Scientist: The target is the bacterial mercuric transport protein periplasmic component: MEKVYKVPRMHCNGCAATVERAARSVPGVRSVQVDLARKEVRVVFEEGAADEEQLKRALEQAGYPVAA

The starting nanobody, numbered sequentially along its chain, is: QVQLVESGGGSVQAGGSLRLSCAASGRISDSDPMAWFRQAPGKERENVAVILGDDGRTYYAESVKGRFTISRDNAKNTVYLQMNSLKPEDTAVYYCAANVPLGRTGGTSHYKLYWGQGTQVTVSS

Backbone model:
């Protein structure tokens, strides 16, 4: 399962690194691609372990909430 | 190339405690996140707890928050799940998992989730 999340607070390479680290902390994340110019993070979840809400929570706790 | 072996499962009466262990071997790093999942009969597998390797930050499913504690002993390459105040609805097979980086290609970071064989926990009323 592939999802793209908007992360408006992500504006620098340090922000992108923090976002990636938060996303990888979620079990079942198979890949992470950060697009700093678009302020987006693309996440592919492993089948049977996908938890979008846990991902959104992890990003929020890292200081980078996902836009609705 | 990563092996996870769970132990510590068993039967216990409601209100009791159990401590699960997950011994990791192979190409796993102290910085790789590890987690516990569970699957009750007829239900989908759900994440129970996560521990990050870098700062030890933890995350818990709302259903176990305050009752379960995940911890890691990096010297033994082992992750634990302390389960207190157990309820019949905690009955499940508990799986250890590790999310291990495979590398980066074209700006995309790739990971693989490794699973243990599971250990049965049964909580009777």

All structures and outcomes here are computed predictions, not measurements.

The first round changes the binder's Arg104 to His and Tyr111 to Arg, both in CDR3. Arg104 forms a salt bridge with target Glu20. Tyr111 hydrogen-bonds to Glu20, contacts Arg24, Arg30 and Val32, and pairs backbones with Arg30. If built, would this variant beat the starting design?

Colleague: Probably not; it should fall far short, and no reliable pose emerges. Histidine probably cannot keep the salt bridge, and the new arginine would face two target arginines, but either mutation could be responsible.

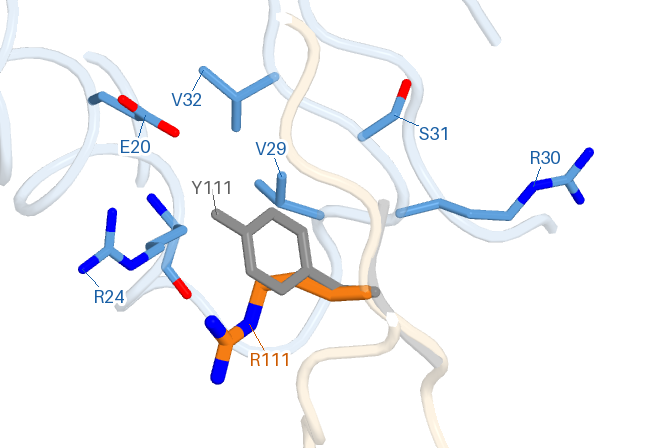
Tyr111 to Arg near target Glu20, Arg24, Arg30 and Val32, with the old side chain gray, the new one orange and target residues blue. These views use one predicted model apiece and draw its polar contacts as dashes; a bond that most other predictions lack is treated as absent in the text.

Scientist: Leu113 in CDR3 only grazes target Gly28, Glu46 and Ala49. Does Leu113 to His strengthen binding?

Colleague: No, predicted binding weakens, and the pose becomes uncertain. Such light contacts hardly explain that, though this spot may need a nonpolar side chain.

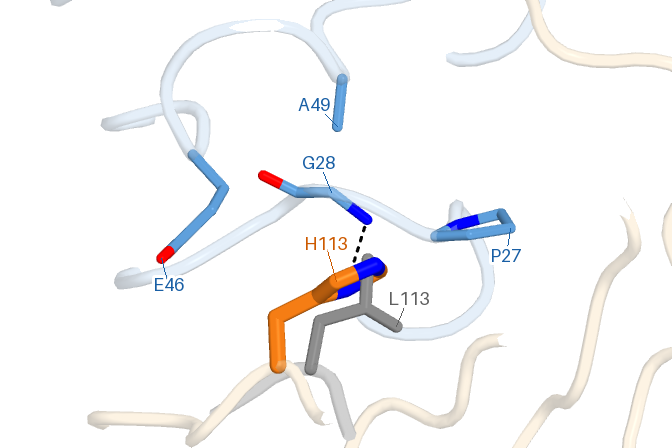
Leu113 to His near target Pro27, Gly28, Glu46 and Ala49.

Scientist: Would Asn99 to Trp with Tyr111 to Glu make the binder better? Asn99, in CDR3, hydrogen-bonds to the target backbone at Arg24 and Val29, and Tyr111 lies against Arg24, Arg30 and Val32.

Colleague: Probably not; it looks far worse, with no dependable pose. Tryptophan may be too bulky to replace the amide, while glutamate removes an aromatic surface.

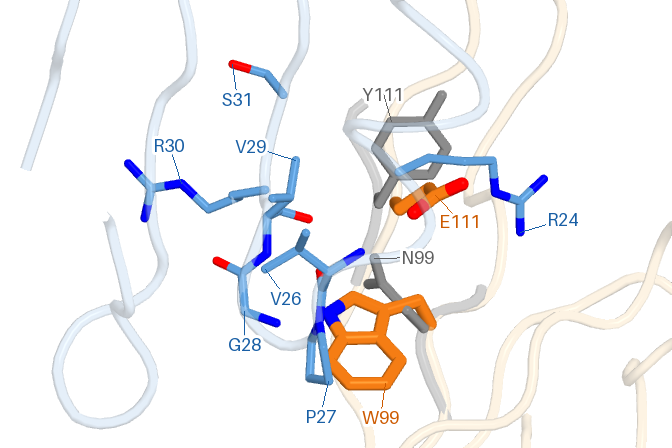
Asn99 to Trp and Tyr111 to Glu, laid onto the earlier pose, near target Arg24 through Ser31.

Scientist: Pro101 in CDR3 rests on target Arg24, and Leu113 skims Gly28, Glu46 and Ala49. Would Pro101 to Tyr with Leu113 to Val beat the starting design?

Colleague: Probably not; it should fall short. No pose is trustworthy, so lost loop rigidity and a shorter reach at 113 are only possible explanations.

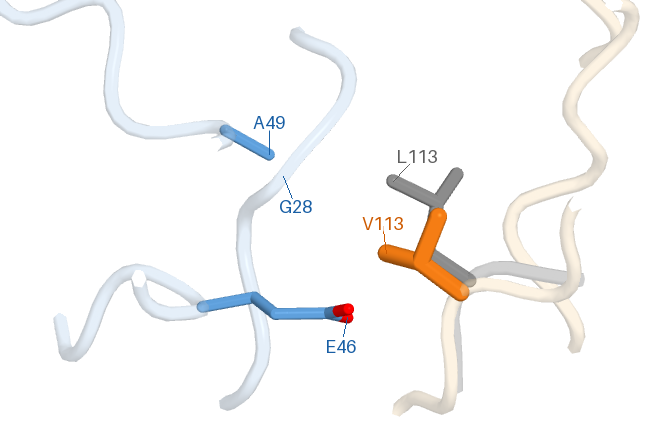
Leu113 to Val near target Gly28, Glu46 and Ala49.

Scientist: Ser31 in the binder's CDR1 just brushes target Arg24. Does Ser31 to Asp strengthen binding?

Colleague: No, predicted binding stays about the same, so it isn't kept. Asp31 hydrogen-bonds to Arg24 through its backbone. The binder's Asp32 already has a salt bridge there, so another acid may add little.

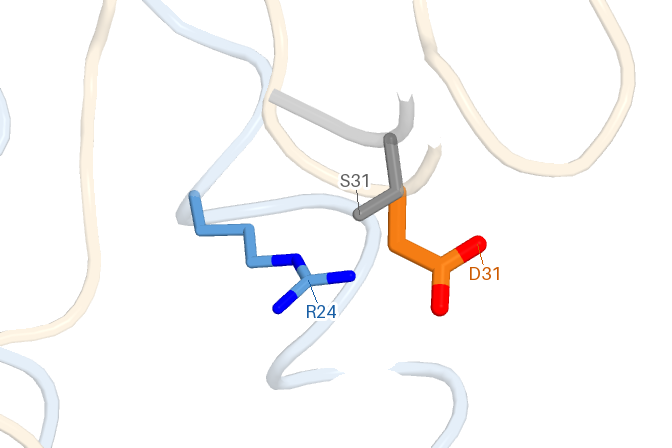
Ser31 to Asp near target Arg24.

Scientist: Leu52 in CDR2 sits against target Ser25. Would Leu52 to Val improve the binder?

Colleague: Probably, yes, and this becomes the working design. Valine touches the same serine, so the contacts don't explain the gain. Perhaps a compact side chain fits more comfortably.

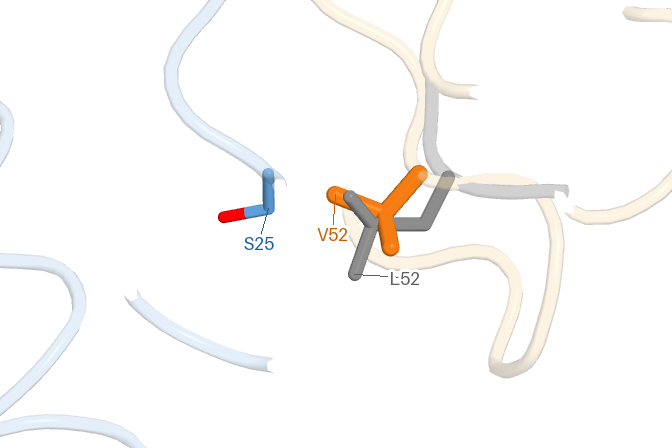
Leu52 to Val near target Ser25.

Scientist: Next come Val50 to Gln in CDR2 and Thr108 to Asn in CDR3. The old residues touch target Pro27 and Gln33, respectively. Would this beat the working design?

Colleague: Probably not; it should fall far short, with no convincing pose. A polar amide may suit the proline ring poorly, and both positions lose a beta-branched side chain.

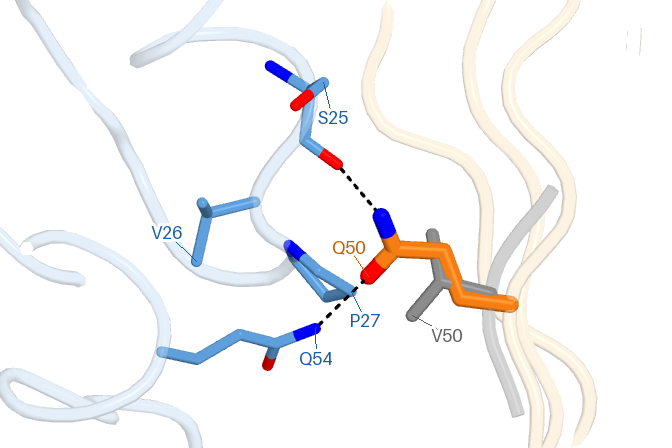
Val50 to Gln near target Ser25, Val26, Pro27 and Gln54.

Scientist: Asn99 bonds to the backbone of target Arg24 and Val29 and touches Pro27, while His110 in CDR3 grazes Arg30 and Ser31. Does Asn99 to Gln with His110 to Tyr strengthen binding?

Colleague: Yes, predicted binding is much stronger, and both join the working design. Gln99 hydrogen-bonds to the backbone of target Arg24, Val26, Gly28 and Val29, still touching Pro27. Tyr110 settles against target Ser31. Framework Phe37 gains target Ala49, while Tyr111 stops packing against Arg30. The longer amide probably reaches further into the target loop, though the credit can't be divided.

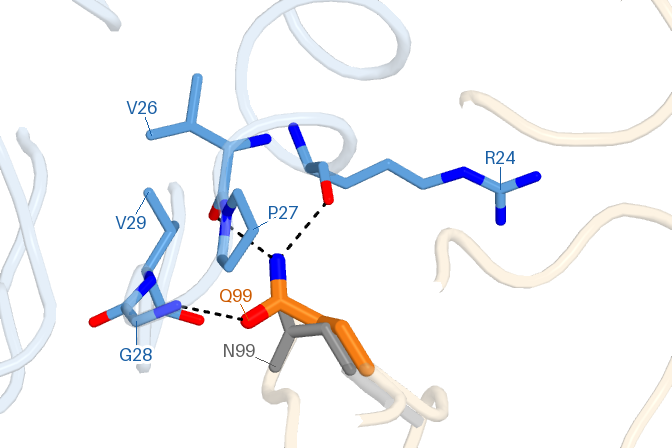
Asn99 to Gln near target Arg24, Val26, Pro27, Gly28 and Val29.

Scientist: Leu113 now leans on target Pro27. Would Leu113 to Val alone make a better binder?

Colleague: Probably not; it looks far worse. Valine touches target Gly28 and Glu46 instead. Gln99, Pro101 and Tyr111 gain contacts with target Val29, Arg24 and Arg30, respectively, yet these apparently cannot replace leucine's reach to Pro27.

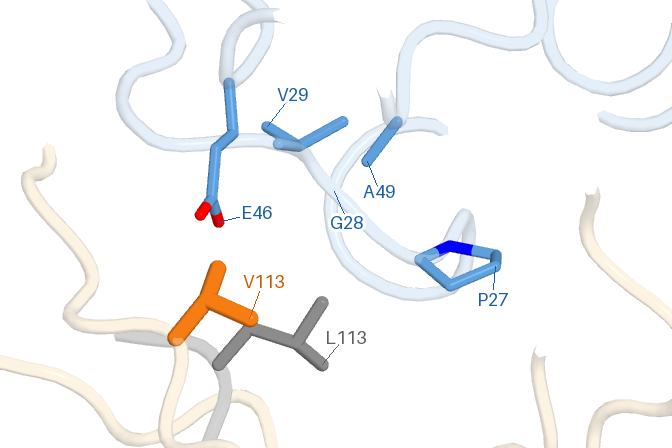
Leu113 to Val near target Pro27, Gly28, Glu46 and Ala49.

Scientist: Gly107 in CDR3 skims target Val32, Gln33 and Val34, and Tyr110 rests on Ser31. Would Gly107 to Asp with Tyr110 to Trp beat the working design?

Colleague: Probably not; it should fall far short. The pose moves, Trp110 lands on target Glu52, and Asp107 finds no stable partner. The binder's Asn47, Val52 and Gln99 lose contacts with target Gln54, Ser25 and Pro27, respectively. Either larger residue might disturb the loop's fit.

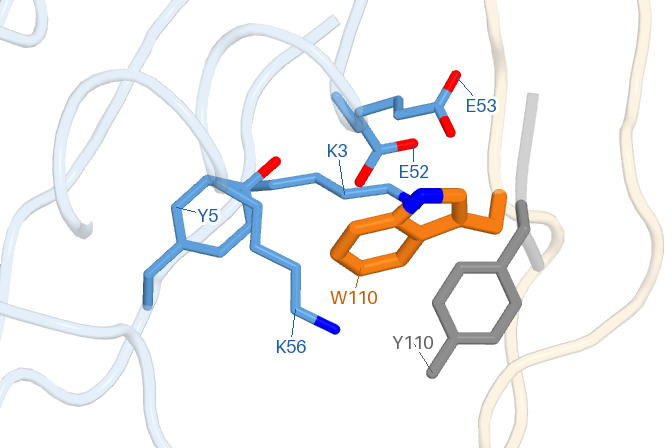
Tyr110 to Trp, with the old binder laid onto the new pose, near target Lys3, Tyr5, Glu52 and Lys56.

Scientist: Does Arg104 to Tyr with Tyr111 to Lys strengthen binding? Arg104 pairs with target Glu20, while Tyr111 touches Arg24 and Val32 and bonds to Arg30's backbone.

Colleague: No, predicted binding is far weaker, and the pose is unresolved. As in the first round, the likely trouble is losing a salt bridge while putting positive charge beside target arginines.

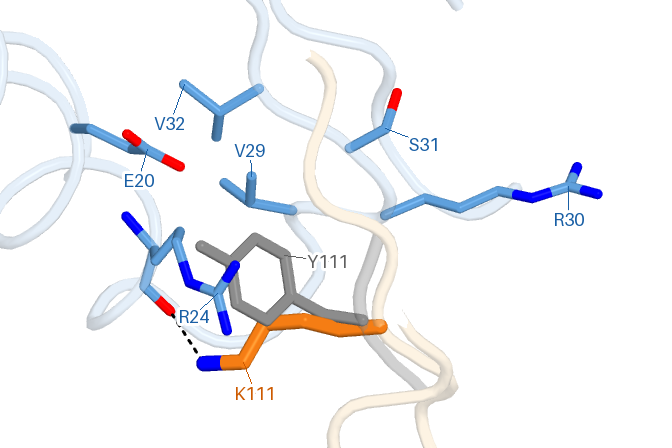
Tyr111 to Lys near target Glu20, Arg24, Arg30 and Val32.

Scientist: Pro33 in CDR1 contacts target Arg24 and Ser25, and Gln99 bonds along the target loop. Would Pro33 to Ser with Gln99 to Asn improve things?

Colleague: Probably not; it looks far worse. The new serine keeps only Ser25, and Asn99 bonds only to Arg24's backbone. Asn47 loses target Gln54, and Leu113 loses Pro27. The binder's Asp54, Arg57 and Tyr111 gain contacts with target Arg24, Gln61 and Arg30, respectively, without compensating. That fits a need for glutamine's length, but losing proline could matter too.

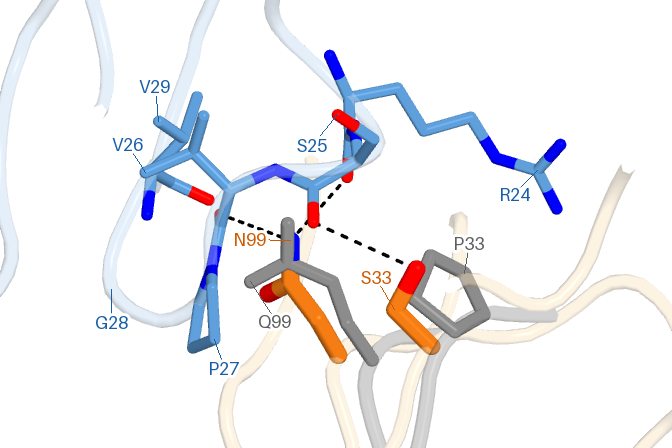
Gln99 to Asn and Pro33 to Ser near target Arg24 through Val29.

Scientist: Tyr111 lies against target Arg24 and Val32, and Leu113 against Pro27. Would Tyr111 to Arg with Leu113 to Pro beat the working design?

Colleague: Probably not; it should fall far short, and no credible pose appears. Arginine may be repelled by the target's arginines, and proline may distort CDR3.

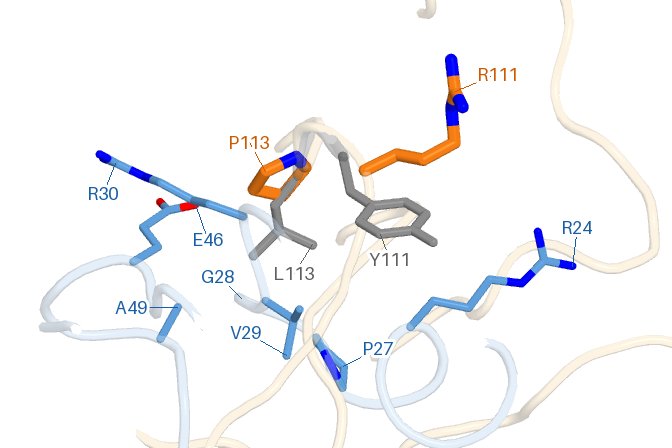
Tyr111 to Arg and Leu113 to Pro, laid onto the earlier pose, near target Arg24, Pro27 and Arg30.

Scientist: The binder's Asp54, in CDR2, has no lasting target contact. Does Asp54 to Gly strengthen binding?

Colleague: No, predicted binding is about the same, so aspartate stays. Glycine makes no steady contact either, suggesting this side chain contributes little.

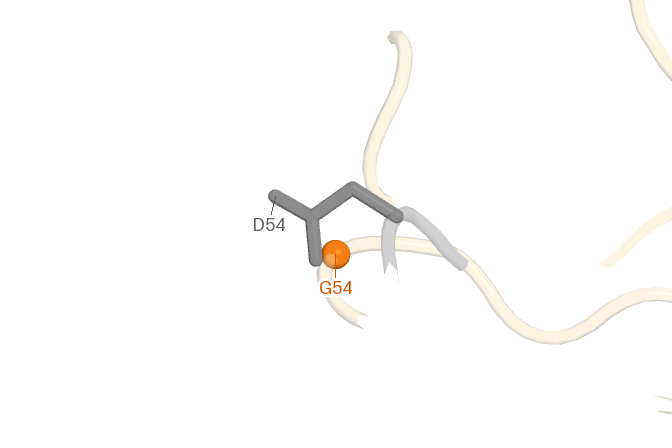
Asp54 to Gly, with no target residue close enough to be drawn.

Scientist: Would Pro33 to Glu make the binder better? The proline rests on target Arg24 and Ser25.

Colleague: Probably not; it looks far worse, with no reliable pose. Although glutamate could in principle pair with Arg24, proline's compact, rigid ring seems to matter more.

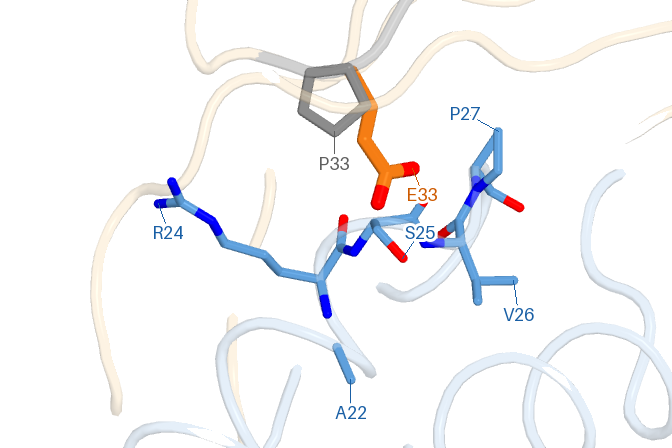
Pro33 to Glu, laid onto the earlier pose, near target Arg24, Ser25 and Pro27.

Scientist: What about Tyr111 to Glu alone, replacing the ring against target Arg24 and Val32? Would that beat the working design?

Colleague: Probably not; it should fall far short. The binder shifts, Glu111 has no stable contact, and Gln99 loses target Pro27 and its bond to Gly28. Variants with either charge at 111 fare badly, suggesting that aromatic packing is what counts.

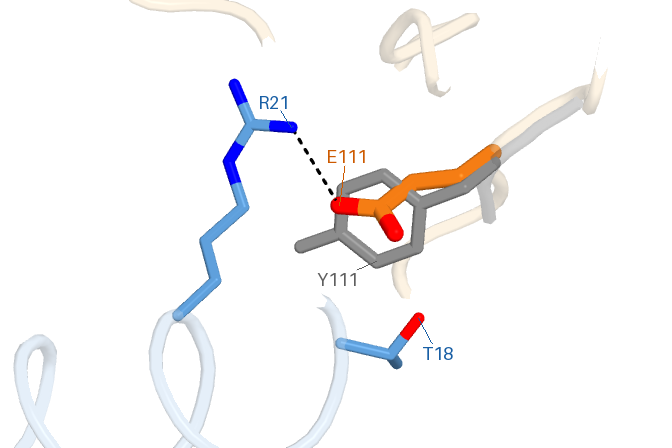
Tyr111 to Glu, with the old binder laid onto the new pose, near target Thr18 and Arg21.

Scientist: Asp55 in CDR2 has no steady target contact, and Thr108 touches target Gln33. Does Asp55 to Gly with Thr108 to Val strengthen binding?

Colleague: Yes, predicted binding is stronger, and the working design takes both. Val108 still touches Gln33 and Gly55 finds no steady partner, so the contacts leave the gain unexplained. Valine may pack better while keeping threonine's shape, or glycine may relax CDR2.

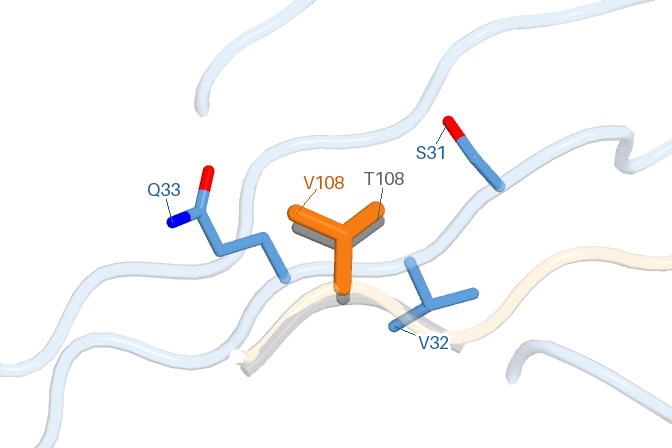
Thr108 to Val near target Ser31, Val32 and Gln33.

Scientist: Pro33 now touches target Ser25, and Leu113 still touches Pro27. Would Pro33 to Phe with Leu113 to Pro improve the binder?

Colleague: Probably not; it looks far worse. Phe33 reaches Ser25 and Pro27, and Tyr111 gains a hydrogen bond to target Glu20. But Pro113 only grazes Glu46, and Gln99 loses its bonds to target Gly28 and Val29. Either mutation may unseat the binder from that loop.

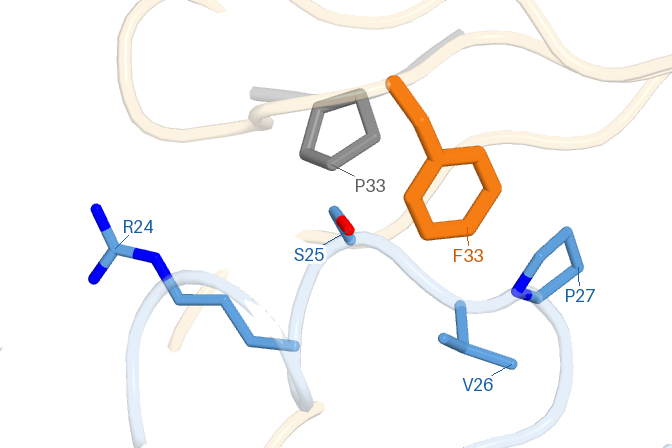
Pro33 to Phe near target Arg24, Ser25, Val26 and Pro27.

Scientist: Which design comes out best overall?

Colleague: The one carrying Leu52 to Val, Asp55 to Gly, Asn99 to Gln, Thr108 to Val and His110 to Tyr. It is predicted to bind far better than the start, with a confidently modelled interface.

Its sequence is: QVQLVESGGGSVQAGGSLRLSCAASGRISDSDPMAWFRQAPGKERENVAVIVGDGGRTYYAESVKGRFTISRDNAKNTVYLQMNSLKPEDTAVYYCAAQVPLGRTGGVSYYKLYWGQGTQVTVSS

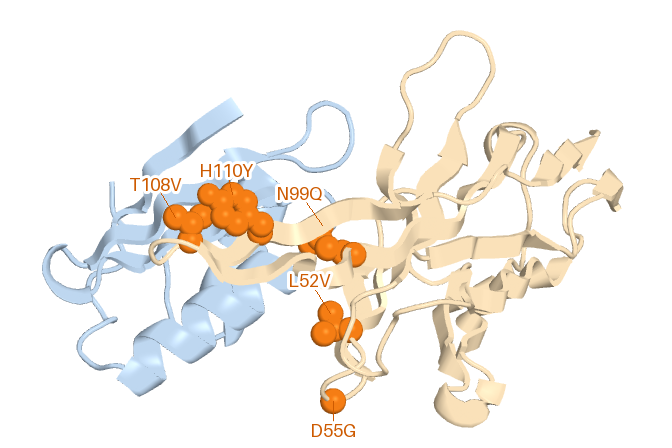
The final complex, with the target pale blue, the binder pale orange and side chains that differ from the start as orange spheres.

Scientist: So what does this target want from a binder?

Colleague: The predictions favor a close grip on its stretch from Arg24 to Val29. The binder's Gln99 supplies a long amide for backbone hydrogen bonds, while nonpolar Ala35, Phe37, Val50 and Leu113 surround target Pro27. Compact Pro33 and Val52 suit target Ser25.

Along the neighboring target strand, the binder's Ser109 and Tyr111 pair backbones with Val32 and Arg30, Tyr110 covers Ser31, and Val108 meets Gln33. Tyr111's ring lies against target Arg24. The favored design also keeps salt bridges from Asp32 to target Arg24 and Arg104 to target Glu20, plus Asn47's hydrogen bond to target Gln54.

The predictions argue against charge at 111, shortening Leu113 or making it polar, and replacing Pro33. Changes to Val50 or Arg104, or extra bulk at 99, 107 or 110 beyond the favored residues, also look risky, though these appear only in paired mutations.